Q: The target is a TfoX N-terminal domain-containing protein from Arthrobacter.

Target sequence: MQSDPAQETLAQRIRQNLSSHPDVREKNMFGGVAFMVDGHLAVSAGRDGDLLVCVDPAHYQDLLIAGGQPAVMGAGRPMGEGWMNVPMDIIADGEALDWWISVGRTSRGG

Starting binder: NGKNLTPKQKVERVKLLKKEYKRFLKEIDEEIEEKEREGKLTKKVMQMYLDLIAVVKKFYEREVDRVLN

Folding the sequences together gives this model.
């Protein structure tokens, strides 16, 4: 609910990061603001201001070490190793946000 | 997220989510048909739509699960 201010702030930061990329589509879906890059989901701004990142499962363990968390569904059920959540306090740092967006952009091998 | 919802409220929320899900799938189907009519529905383009459908489904399932659990 109170997702709008934190979510919109994050969405604006993502939009700015991606502003020079030629093929970006934003879609509001299921309470998130999803950013499709080159036809594939890269990241989504969560309603609480956390970042959902599409990741290559082969890199999942390394990305946990880098500070990502398992993305979850209801009752803590995992979304799977193609998905990672990055808390708002980590991506408050602009360099961290830029890095995690690049993780999402390159998750499909490009 | 669903912890404080009554059973009636859960039903209402899931109905709205399902309607949104069906709308997204219809929009994707329409885009696929348009690409086909334009002769632009390559194997790569079709795979991107299948991936998008999988993403939409995953987001839908997550939100339904959050409502019910």
């Amino acid at each position: 609910m109170q997702s709008d201010p934190a979510q919109e702030t994050l969405a604006q930061r993502i939009r700015q990061n991606l502003s020079s990329h030629p093929d970006v589509r934003e879609k509001n879906m299921f309470g998130g603001v999803a950013f499709m890059v080159d036809g594939h989901l890269a990241v989504s701004a969560g309603r609480d201001g956390d970042l959902l990142v599409c990741v290559d499962p082969a890199h999942y363990q390394d990305l946990l070490i880098a500070g990502g968390q398992p993305a979850v569904m209801g009752a803590g059920r995992p979304m799977g190793e193609g998905w990672m959540n990055v808390p708002m306090d980590i991506i408050a740092d602009g360099e961290a946000l830029d890095w995690w967006i690049s993780v999402g952009r390159t998750s499909r091998g490009g | 997220n669903g912890k404080n919802l009554t059973p009636k409220q859960k039903v209402e929320r899931v109905k709205l989510l399902k309607k949104e899900y069906k709308r997204f799938l219809k929009e994707i189907d329409e885009e696929i048909e348009e690409k086909e009519r334009e002769g632009k529905l390559t194997k790569k383009v079709m795979q991107m739509y299948l991936d998008l459908i999988a993403v939409v489904k995953k987001f839908y399932e997550r939100e339904v699960d959050r409502v019910l659990n």

A: All structures and binding effects here are predicted, not measured, and may be mistaken.

Q: Are the binder mutations L17I and F59W a gain or a loss?

A: A large predicted loss, with no reliable pose. Binder L17 only grazes target F30, but F59 nestles among the target's M29, F30, L41, S44, L52 and W83. Tryptophan may be too bulky there.

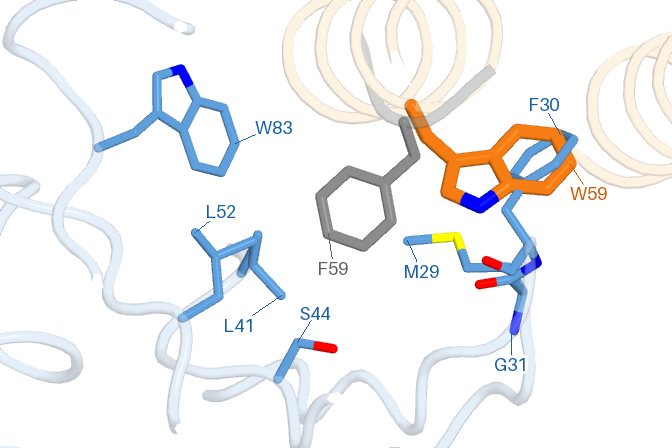
F59W (old side chain gray, new orange) overlaid on the earlier pose, with target residues including M29, F30 and W83 in blue. Throughout, dashed lines are the polar contacts of just the one model drawn; a bond that most other predictions lack is treated as absent in the text.

Q: How do L17K and F59Y alter the interaction?

A: It is predicted to weaken sharply, again without a dependable pose. Either the added charge or a hydroxyl in that mostly greasy pocket could be responsible.

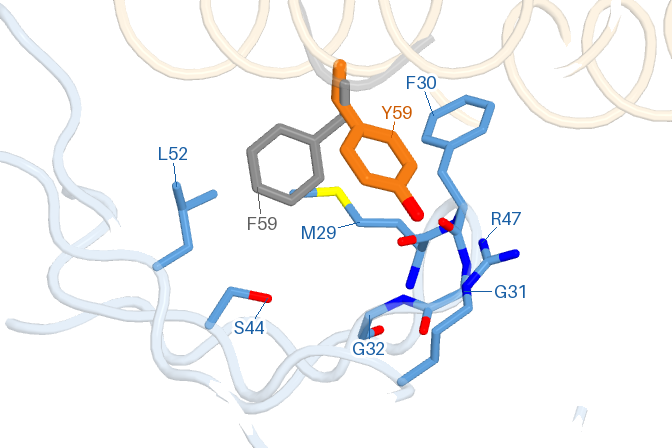
F59Y overlaid on the earlier pose, near target F30, S44 and R47.

Q: Do V56F and D65T damage binding?

A: They do, badly, in the prediction. The new ring reaches beyond target M29 and F30 to K27 and A34, but threonine loses binder D65's contacts, including a salt bridge to target R77 and a hydrogen bond to G74's backbone. The binder shifts, shedding further backbone hydrogen bonds.

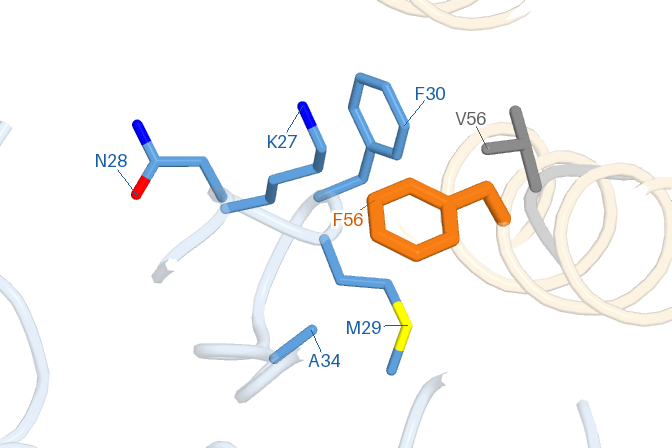
V56F beside target K27, M29, F30 and A34.

Q: Does binding get worse or better with E20Y and E31L?

A: Much worse, most likely; no convincing pose emerges. The mutations remove the glutamates that hydrogen-bond to target F30's backbone and pair with target R25, respectively.

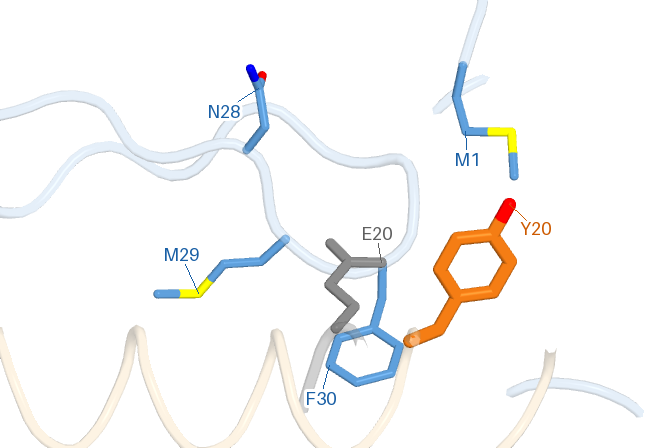
E20Y near target N28, M29 and F30.

Q: Summarise the effect of L17V and E27G.

A: Greatly reduced predicted binding, with no settled pose. Both binder residues hardly meet the target, so contacts explain little. Glycine may destabilise the first helix.

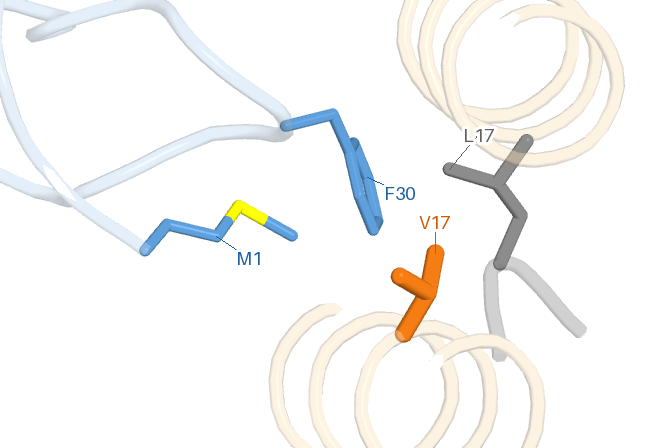
L17V with target M1 and F30.

Q: Are F59V and R62L a gain or a loss?

A: Seemingly a heavy loss, leaving the pose uncertain. Valine may underfill the pocket, while leucine lacks the reach of the arginine lying against target M73 and M79.

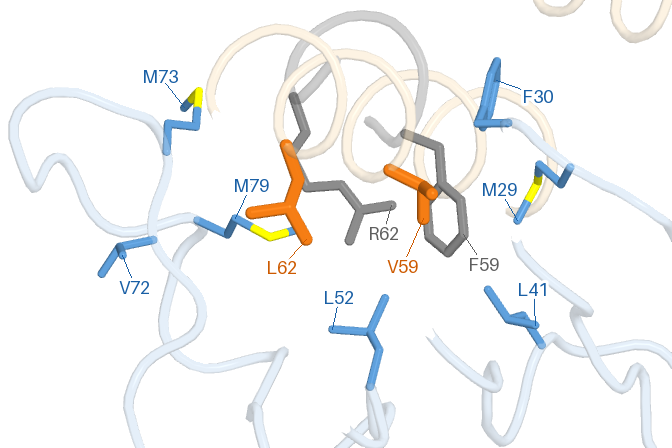
F59V and R62L among target M29, F30, M73 and M79.

Q: What do Q9E and E20M do to the interaction?

A: It is expected to diminish greatly, and no pose is trustworthy. Binder Q9 has no lasting contact, which casts suspicion on methionine: it cannot reproduce E20's hydrogen bond to target F30.

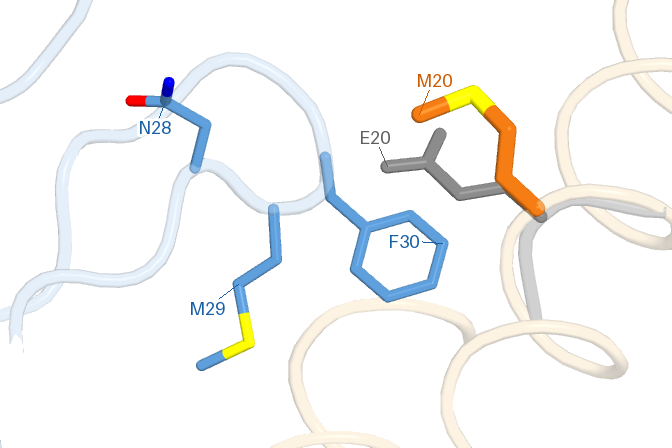
E20M overlaid on the earlier pose, by target N28, M29 and F30.

Q: Assess whether F24K and E63R harm binding.

A: They do; modelled binding suffers severely, without a clear pose. Binder F24 rests on target K27, M29 and F30, and E63 pairs with target R47. Both replacements could bring positive charges together.

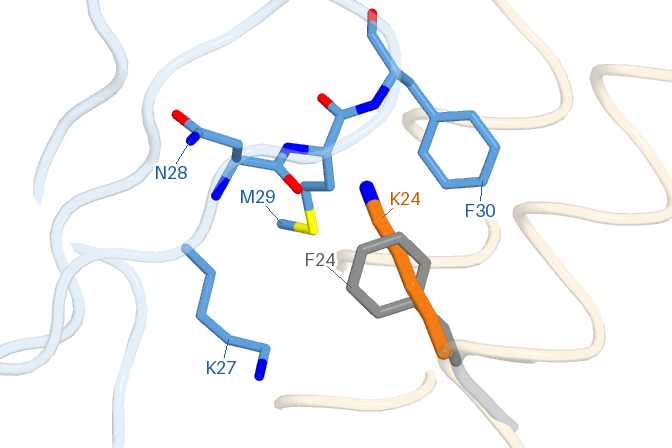
F24K overlaid on the earlier pose, by target K27, M29 and F30.

Q: Is binding worse or better with F59L and Y60A?

A: Better, most likely, and this becomes the incumbent. Leucine keeps only target F30 and W83 as partners, and alanine still touches F30 as tyrosine did. Binder V56 gains target M29, and binder E27 pairs with target K27. Smaller side chains may let the helices settle more comfortably.

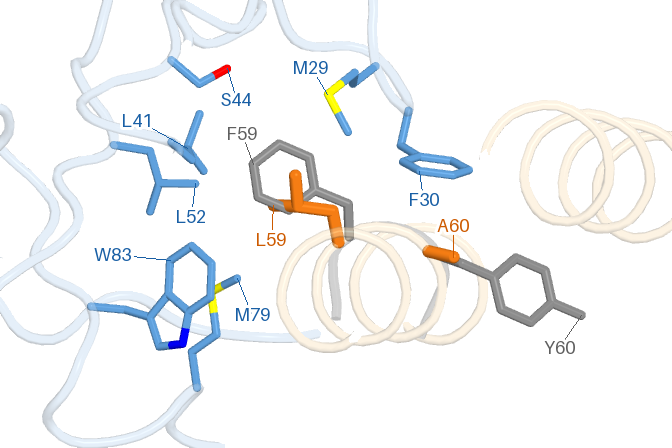
F59L and Y60A near target M29, F30 and W83.

Q: Sum up E31R and E63R on that incumbent.

A: Sharply reduced predicted binding, with no credible pose. Salt bridges to target R25 and R47 give way to arginines that probably repel them.

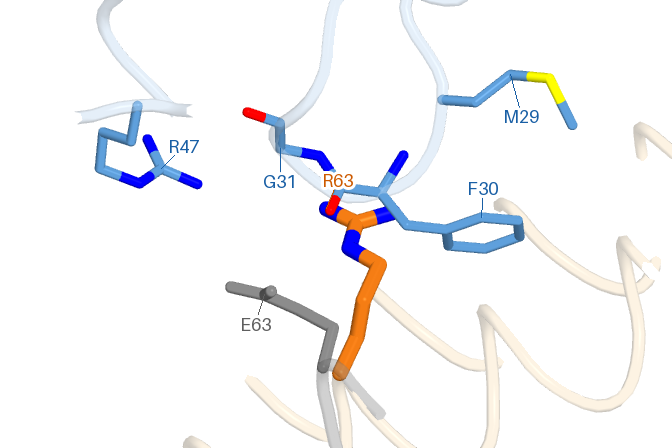
E63R overlaid on the earlier pose, near target F30 and R47.

Q: Do L59M and E63D bring a gain or a loss?

A: Seemingly a large loss, with the pose unresolved. Flexible methionine may fit target F30 and W83 less snugly, and aspartate, though still negative, may fall short of target R47.

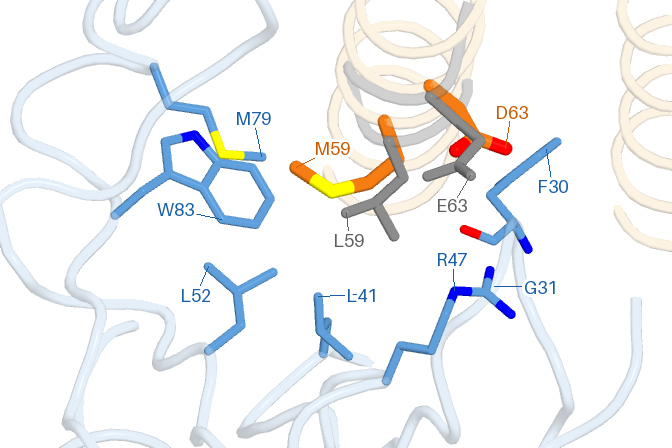
L59M and E63D overlaid on the earlier pose, near target F30, R47 and W83.

Q: How do D51I and R62L change the interaction?

A: It is predicted to fall steeply, without a firm pose. Isoleucine cannot keep the salt bridge to target R108, and the arginine against target M73 and M79 is gone. Both trials containing R62L fare poorly, though neither isolates it.

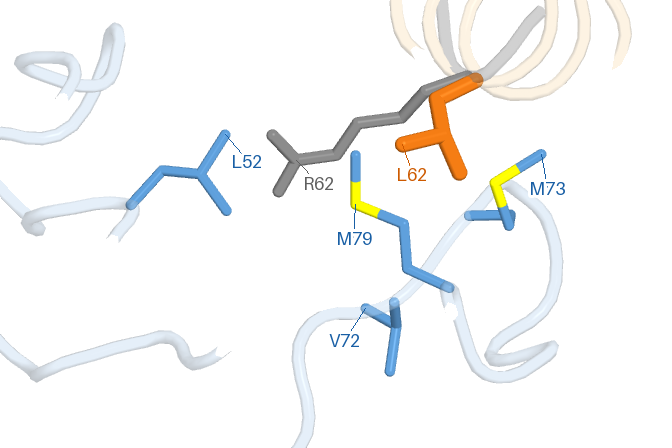
R62L overlaid on the earlier pose, by target V72, M73 and M79.

Q: Do L52Q and K58I damage binding?

A: They don't; predicted binding improves, making a new incumbent. Glutamine retains the contact with target M36 and adds a hydrogen bond to G39's backbone. Isoleucine gives up lysine's hydrogen bond to target M79 but packs against M73, M79 and W83, a hydrophobic patch that plausibly suits it. Binder E27 loses its salt bridge, and L59 leaves target W83.

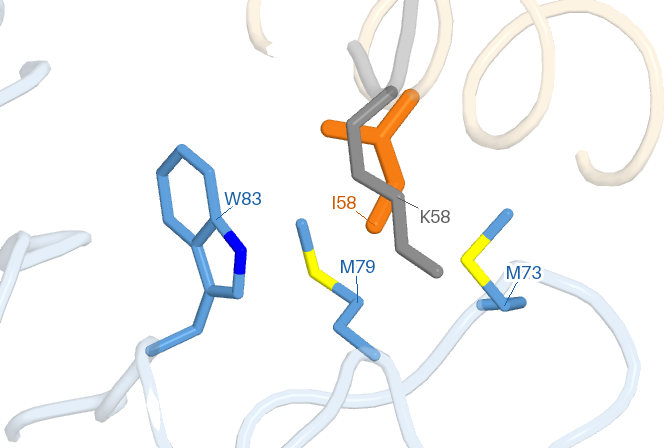
K58I with target M73, M79 and W83.

Q: Does binding worsen or improve with Y21K and K22E?

A: Most likely neither, so the incumbent stays. Lysine touches target F30 as tyrosine does, perhaps through its carbon chain, and binder position 22 makes no lasting contact either way.

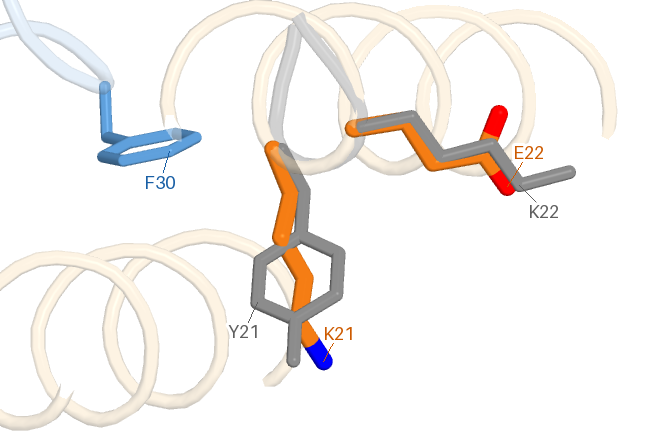
Y21K and K22E with target F30.

Q: Summarise the consequence of N1S, F24H and D51N.

A: Enhanced predicted binding, and all three are carried forward. Histidine trades phenylalanine's contact with target M29 for a hydrogen bond to N28's backbone, while staying on F30. Binder L59 picks up M29. Asparagine drops the salt bridge to target R108, suggesting it is dispensable, and position 1 stays off the interface. The hydrogen bond may help, but no mutation is isolated.

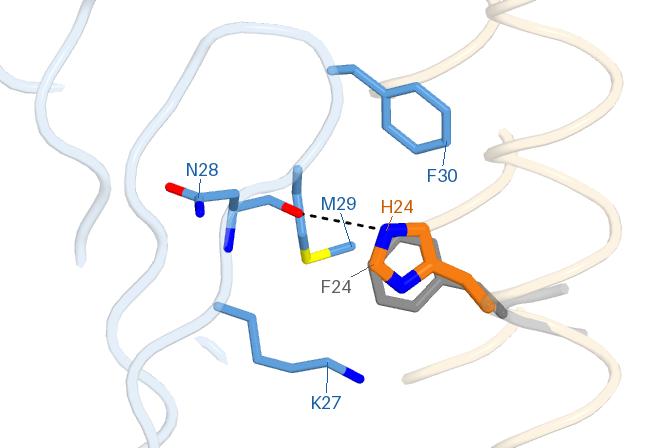
F24H beside target N28, M29 and F30.

Q: Are L17V and M48Y a gain or a loss?

A: Seemingly a major loss. Valine now rests on target F30, but tyrosine merely brushes target G39, where methionine lies against both G39 and H40. The rigid ring may fit poorly, although L17V also appears in an earlier setback.

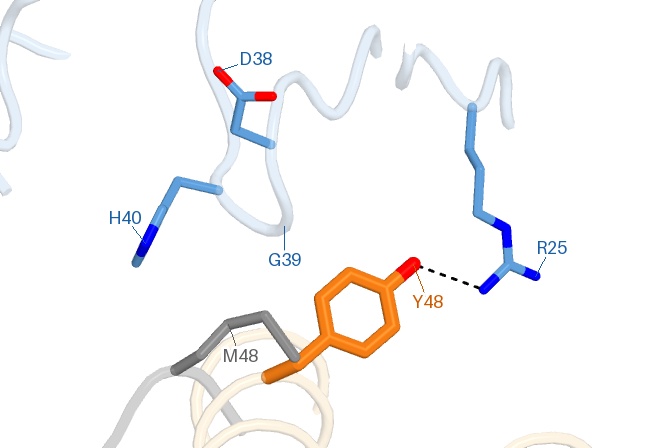
M48Y near target G39 and H40.

Q: How do D29N and L59I alter the interaction?

A: It is predicted to weaken greatly. Binder position 29 stays out of contact, and isoleucine meets target M29 and F30 just as leucine does. Yet binder H24 and Q52 lose their backbone hydrogen bonds, and M48 leaves target H40. Branching closer to the backbone may nudge the helix out of place.

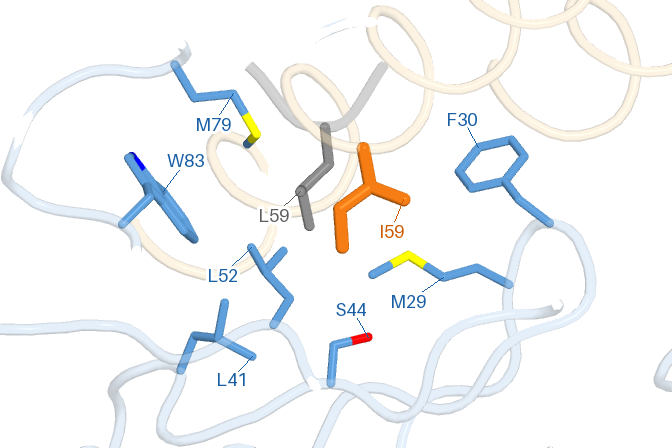
L59I near target M29, F30 and W83.

Q: Which design is best overall?

A: The one combining N1S, F24H, D51N, L52Q, K58I, F59L and Y60A. It has a confidently modelled interface and is predicted to bind far better than the start.

Final binder: SGKNLTPKQKVERVKLLKKEYKRHLKEIDEEIEEKEREGKLTKKVMQMYLNQIAVVKILAEREVDRVLN

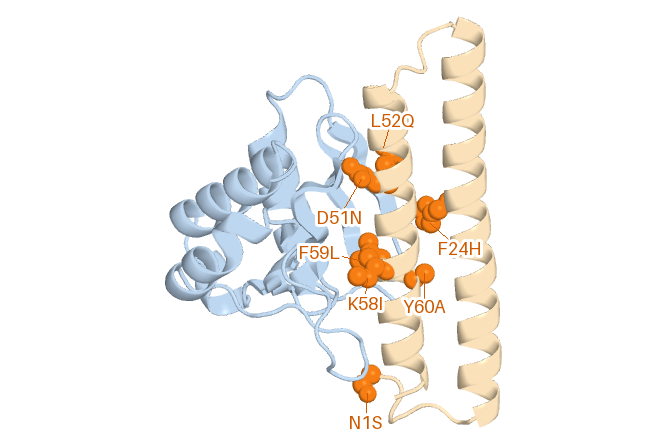
The final complex, with the target pale blue, the binder pale orange and changed side chains as orange spheres.

Q: What does this target want from a binder?

A: The predictions favor surrounding target F30 with binder positions 20, 21, 24, 56, 59, 60 and 63, with leucine at 59 and alanine at 60. Position 21 accepts tyrosine or lysine. Hydrophobic V55 and I58 cover the patch around target W83, the long R62 lies along target M73 and M79, and M48 meets target G39 and H40.

Around this core, they favor hydrogen bonds from binder E20, H24 and Q52 to the backbone of target F30, N28 and G39, respectively. Acidic side chains suit the target's positive charges: binder E27 faces K27, E31 faces R25, E63 faces R47, and E61 and D65 face R77.

They disfavor reversing those charges, replacing E20, shortening R62, adding rings at 48 or 56, and putting tryptophan, tyrosine, valine, methionine or isoleucine at 59. Changes at 17 also accompany losses. Because mutations always come in groups, each individual preference remains an inference.